Student: The target is a DUF1330 domain-containing protein, with this sequence: MPKAYWIAHVEVSDPETYEKYKAANAAPFAEYGARFVVRGGAQDVREGEAKSRTVVIEFPSLEAAKACYDSATYQAAKAIRDPISQGDLVIVEGYDG

The starting design is a 63-residue minibinder: MSEDELLRLVFIRYIRALKARGITDPEEAERRIVRFMRENGYSEKWIRWLLELLREERKKIMQ

How does it sit on the target?

Tutor: It covers a mostly helical surface rich in alanine. From the binder's first helix, L7, V10, F11 and Y14 lie over target A23, A24 and A27, while L6 and V10 reach the stretch from target A76 to I80. From its second helix, I33, F36 and M37 gather around target A26. Binder Y42, in a loop, hydrogen bonds to target N25, and W46, in the third helix, rests on target K20 and A23. All the structures and binding outcomes here are computed predictions, not measurements.

Student: Should I expect F to D at position 11 to boost binding?

Tutor: No, expect a steep decline. Binder F11 covers target A23, A24 and A27, and with aspartate there is no reliable predicted complex. Those alanines probably offer nothing to compensate a buried negative charge.

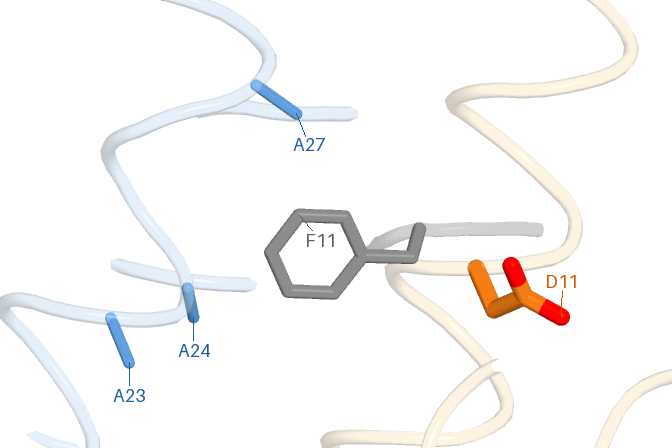
F to D at position 11, with the old side chain gray, the new one orange, and target A23, A24 and A27 blue. The close-ups each come from a single predicted structure, whose polar contacts are dashed; the text counts only contacts that most of the models share.

Student: Is binding gained or reduced with R to A at position 21?

Tutor: Neither; it's predicted to be about the same. Binder R21, in the first helix, forms a salt bridge and a backbone hydrogen bond with target E31. Alanine gives up both, so they seem to contribute little. The starting design stays.

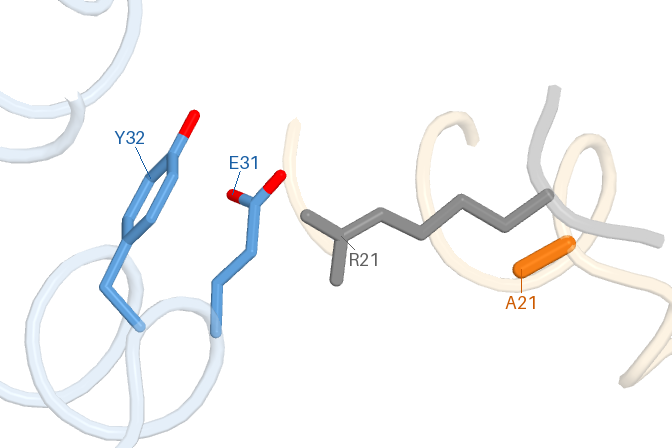
R to A at position 21, beside target E31 and Y32.

Student: Is it favourable to combine L to E at position 6, A to R at position 17 and I to W at position 33?

Tutor: No, the prediction is strongly unfavourable. Binder R17 gains a salt bridge to target E31 and a hydrogen bond to Y32, and binder W33 still meets target A26 and A27. But binder position 6 loses target A79, and binder F11 comes away from target A24 and A27. New polar links may not repay disturbed nonpolar packing, though no single swap can be blamed.

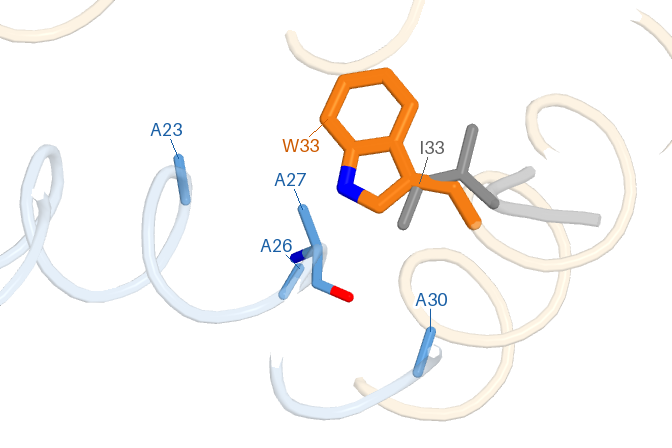
I to W at position 33, with target A23, A26, A27 and A30.

Student: Explain how V to R at position 10, R to W at position 13 and Y to D at position 42 together change binding.

Tutor: They erode predicted binding severely, leaving no dependable pose. Beforehand, binder V10 sits among target A24, A76 and A77, binder R13 meets target A72, and binder Y42 lies against target A26, F36 and R39. Charge at either 10 or 42 could spoil a snug fit, but this step doesn't separate the swaps.

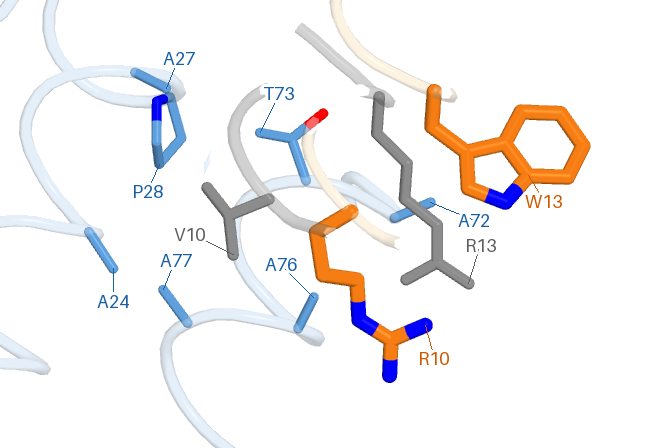
V to R at position 10 and R to W at position 13, laid onto the earlier pose near target A24, A72, A76 and A77.

Student: Estimate whether F to Y at position 36 improves, impairs or maintains binding.

Tutor: It likely improves it. The binder's ring keeps its place against target A26, F29 and A30, and the added hydroxyl hydrogen bonds to the backbone of target A34. Adding a bond while preserving the packing plausibly explains the gain, even though binder R21 loses its backbone bond to target E31. This becomes the best design so far.

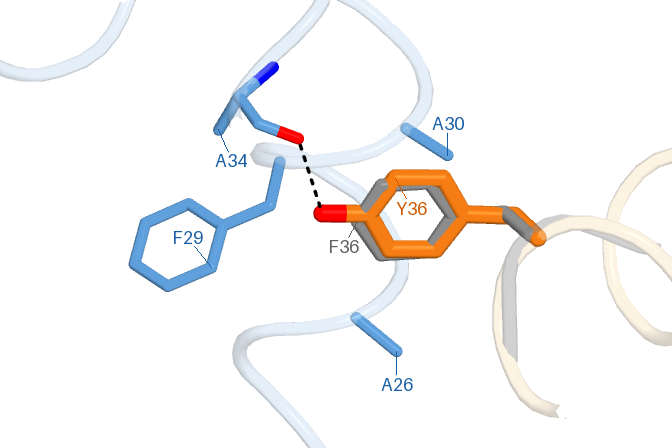
F to Y at position 36, with target A26, F29, A30 and A34.

Student: Should I expect W to S at position 46 to boost that design's binding?

Tutor: No, expect a large decline. Binder W46 covers target K20 and A23, whereas serine only grazes E19 and A23. Binder W49 picks up target K20, but binder F11 loses target A23. In this setting, removing the big ring seems to leave that patch poorly covered.

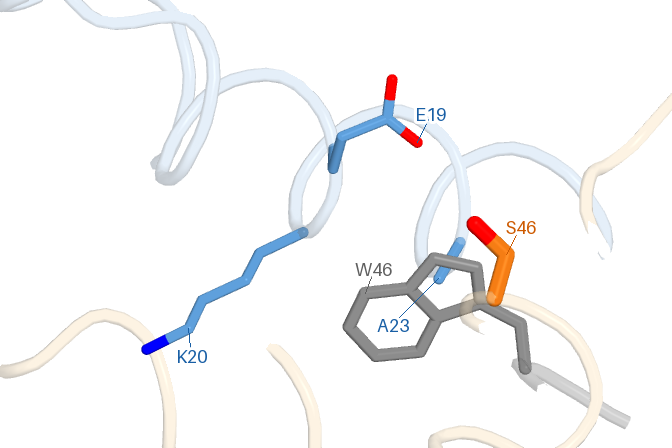
W to S at position 46, with target E19, K20 and A23.

Student: Is binding gained or reduced with V to L at position 10?

Tutor: Sharply reduced, in the prediction. Leucine retains target A24, A76 and A77 and adds T73, yet binder E3 loses target T17 and I80, and binder L6 loses target A79. The longer side chain may lever the start of the first helix out of place, so size appears to matter even among nonpolar residues.

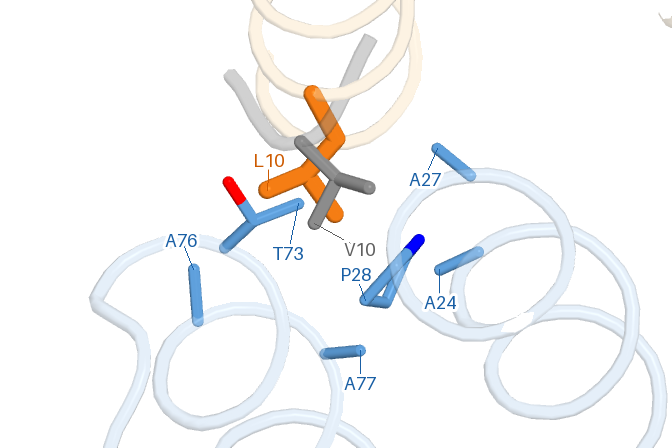
V to L at position 10, among target A24, T73, A76 and A77.

Student: Could you say whether I to Q at position 33 is favourable?

Tutor: It's predicted to be very unfavourable. Binder I33 rests on target A26, and the glutamine variant has no convincing placement. An amide needs hydrogen-bond partners, which this alanine patch probably cannot supply.

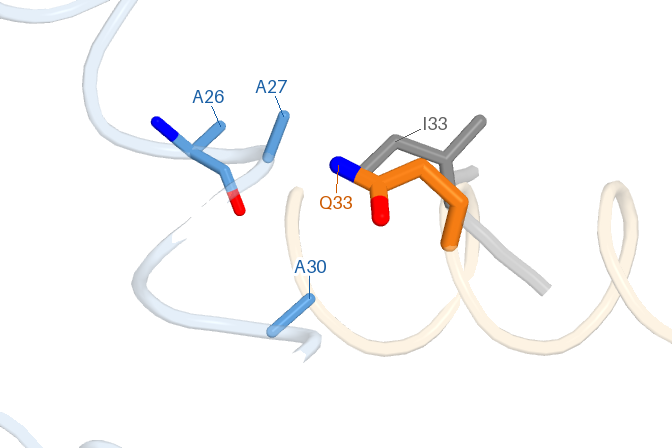
I to Q at position 33, near target A26, A27 and A30.

Student: Explain briefly how E to A at position 3 changes binding.

Tutor: It boosts predicted binding. In the best design so far, binder E3 hydrogen bonds to target T17, forms a salt bridge with K20 and touches I80. Alanine only brushes them, so the contacts don't explain the gain. Perhaps glutamate pays more to shed water than those bonds return. A3 is carried forward alongside Y36.

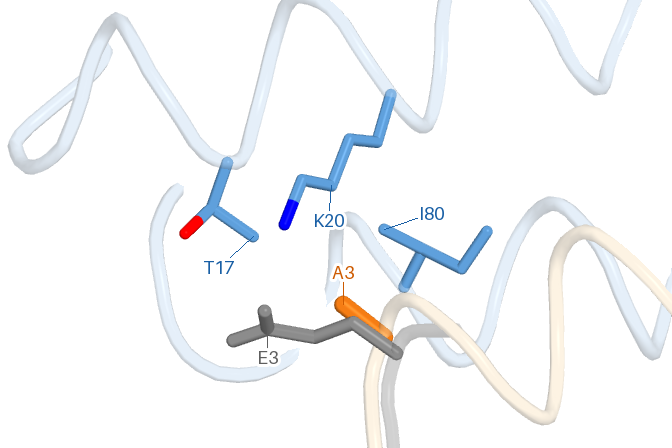
E to A at position 3, with target T17, K20 and I80.

Student: With that swap in place, estimate what W to S at position 46 does.

Tutor: It likely impairs binding. Serine touches target A23 but gives up K20, which binder W49 again takes over. Binder N40 gains a bond to the backbone of target F36, but these adjustments apparently fall short of replacing the ring.

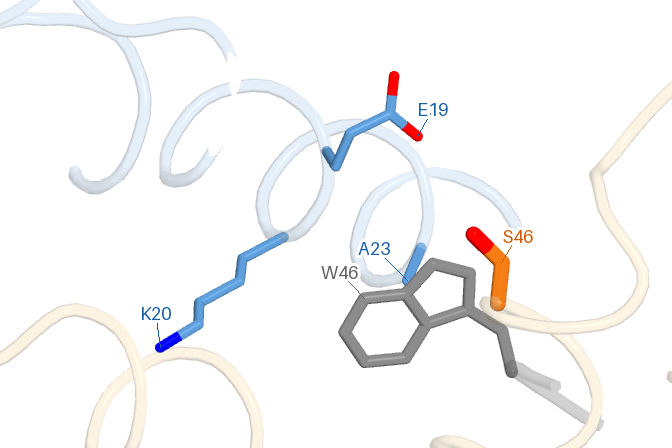
W to S at position 46, beside target E19, K20 and A23.

Student: Should I expect Y to L at position 36 to boost binding?

Tutor: No, expect little change. Leucine meets target A26 and A27, giving up F29, A30 and the bond to A34. Meanwhile, binder R13 and N40 gain hydrogen bonds to target T73 and R39 respectively, which may offset the loss. The binder keeps Y36.

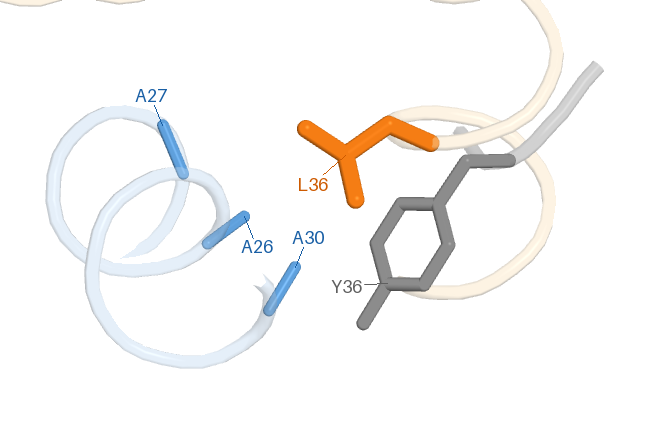
Y to L at position 36, with the old binder laid onto the new pose near target A26, A27 and A30.

Student: Is binding gained or reduced with L to F at position 50, L to I at position 53 and R to A at position 58?

Tutor: Reduced, by prediction. None of these third-helix positions has a steady target contact beforehand, and only F50 gains one, with target A27. Binder F11 loses target A24 and A27 at the same time. The two rings may compete for space, although the other swaps could also contribute.

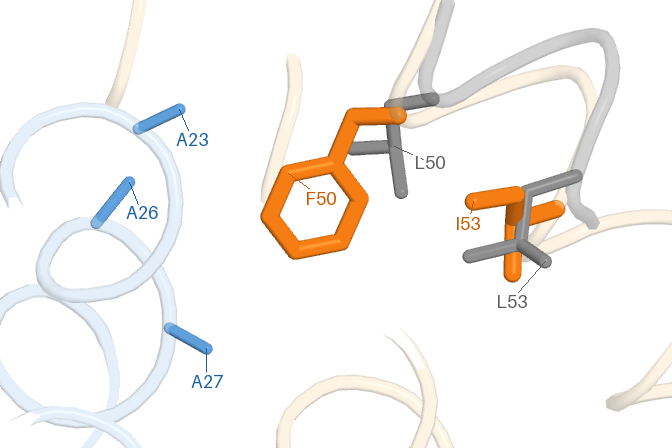
L to F at position 50 and L to I at position 53, with target A23, A26 and A27.

Student: Is it favourable to combine A to V at position 3, L to G at position 9 and Y to H at position 42?

Tutor: No, it's expected to be highly unfavourable, and no trustworthy pose emerges. Binder A3 and L9 hardly reach the target, while Y42 bonds to target N25 and lies on A26 and F36. Histidine may fail to fill that role, or glycine may loosen the first helix; the effects can't be separated.

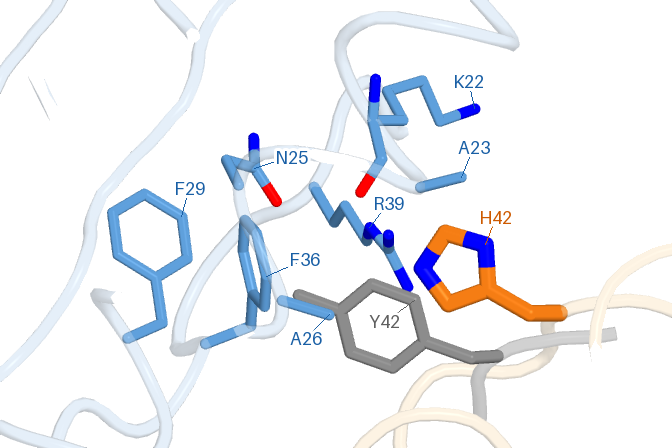
Y to H at position 42, with target N25, A26, F36 and R39.

Student: Explain how I to L at position 33 changes binding.

Tutor: It erodes modelled binding. Leucine still touches target A26, but binder Y36 loses that same alanine and binder F11 loses target A23. Simply moving a branch in the side chain seems enough to unsettle its neighbours.

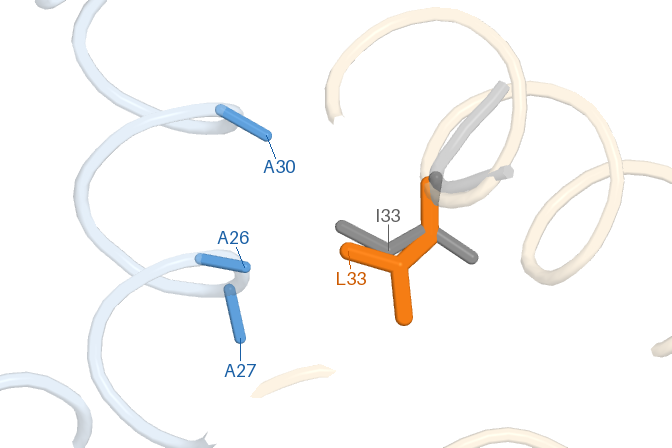
I to L at position 33, beside target A26, A27 and A30.

Student: Estimate whether F to W at position 11 improves, impairs or maintains binding.

Tutor: It likely maintains it. Tryptophan hydrogen bonds to the backbone of target A23 and covers A26 and A27, while binder I33 and Y36 lose target A26. That looks like an even trade, and the swap isn't kept.

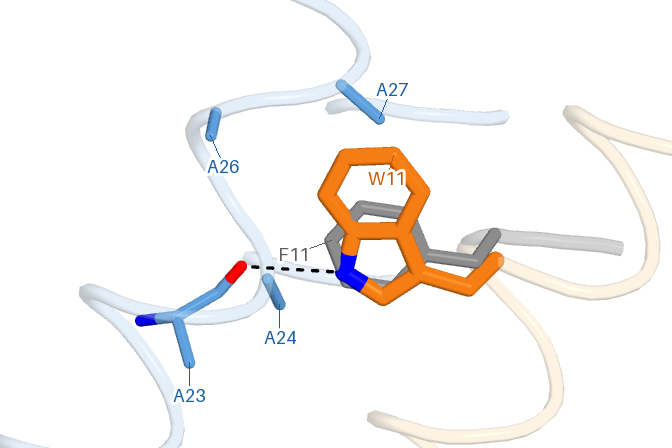
F to W at position 11, with target A23, A24, A26 and A27.

Student: Should I expect M to L at position 37 to boost binding?

Tutor: No, expect a major decline. Binder M37 lies against target A26, and with leucine the complex is no longer predicted with confidence. Slender, flexible methionine may fit where a branched side chain cannot.

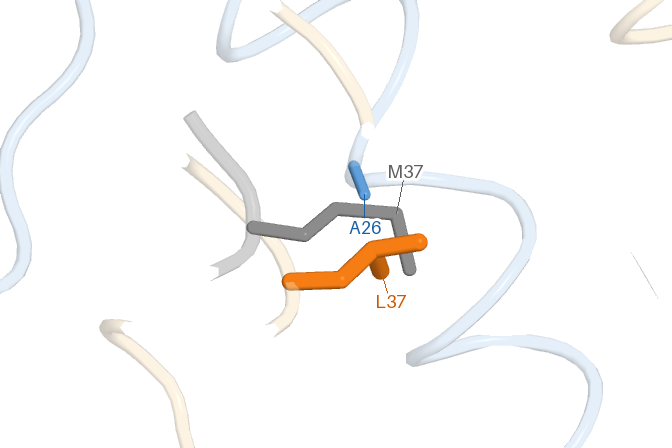
M to L at position 37, next to target A26.

Student: Is binding gained or reduced with L to M at position 9?

Tutor: Neither; computed binding is essentially unchanged. Both side chains only skim target A76, so a similar residue at this edge probably matters little. The binder keeps L9.

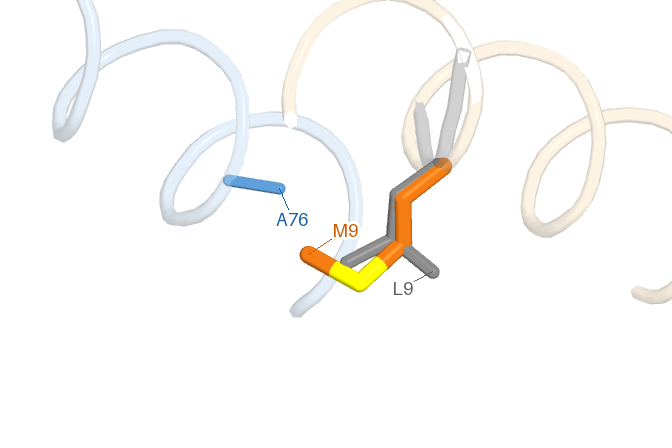
L to M at position 9, near target A76.

Student: Could you say whether F to V at position 11, W to S at position 46 and L to F at position 50 are favourable together?

Tutor: Yes, they're predicted to be favourable, and all are kept. Binder V11 has no lasting target contact, while F50 takes over target A27. Binder S46 touches target A23 and hydrogen bonds to E19. Shrinking position 11 may make room for F50, which would fit the earlier decline with both rings present. Since S46 alone lowers predicted binding, the credit belongs to the combination.

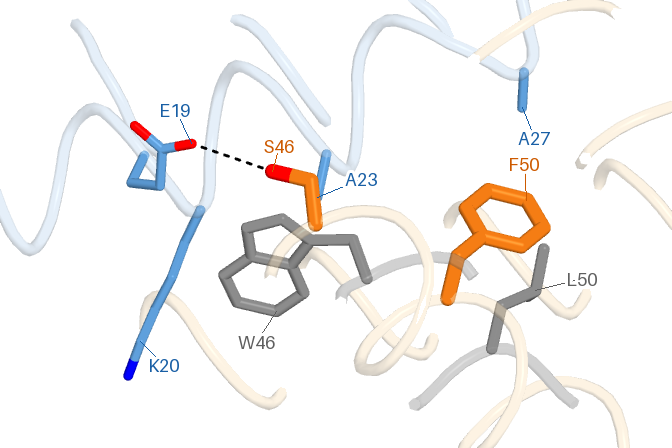
W to S at position 46 and L to F at position 50, with target E19, K20, A23 and A27.

Student: Which design comes out best overall?

Tutor: The one from that step, with this sequence: MSADELLRLVVIRYIRALKARGITDPEEAERRIVRYMRENGYSEKSIRWFLELLREERKKIMQ

It differs from the start by carrying A3, V11, Y36, S46 and F50. Its predicted binding is far better, and its interface is modelled with confidence.

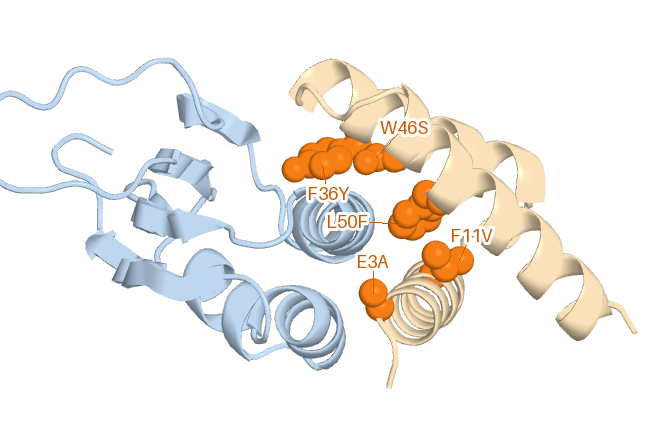
The whole final complex, with the target pale blue, the binder pale orange and the side chains that differ from the start as orange spheres.

Student: What does this target want from a binder?

Tutor: The predictions favour closely fitted nonpolar side chains over its alanines. On the binder's first helix, that means L6, L7 and a compact V10. Around target A26, it means binder I33 and M37, with Y36 and Y42 combining ring packing with hydrogen bonds to the target's A34 backbone and N25.

They also favour treating binder positions 11, 46 and 50 as a unit: a ring at 11 goes with tryptophan at 46, while valine, serine and phenylalanine together fare better. At the edges, alanine is preferred to glutamate at binder position 3, and the salt bridge from position 21 looks optional.

They argue against charged or polar side chains on the central alanine patch, and against assuming that a similar residue is safe: leucine at binder position 10, 33 or 37 lowers predicted binding each time.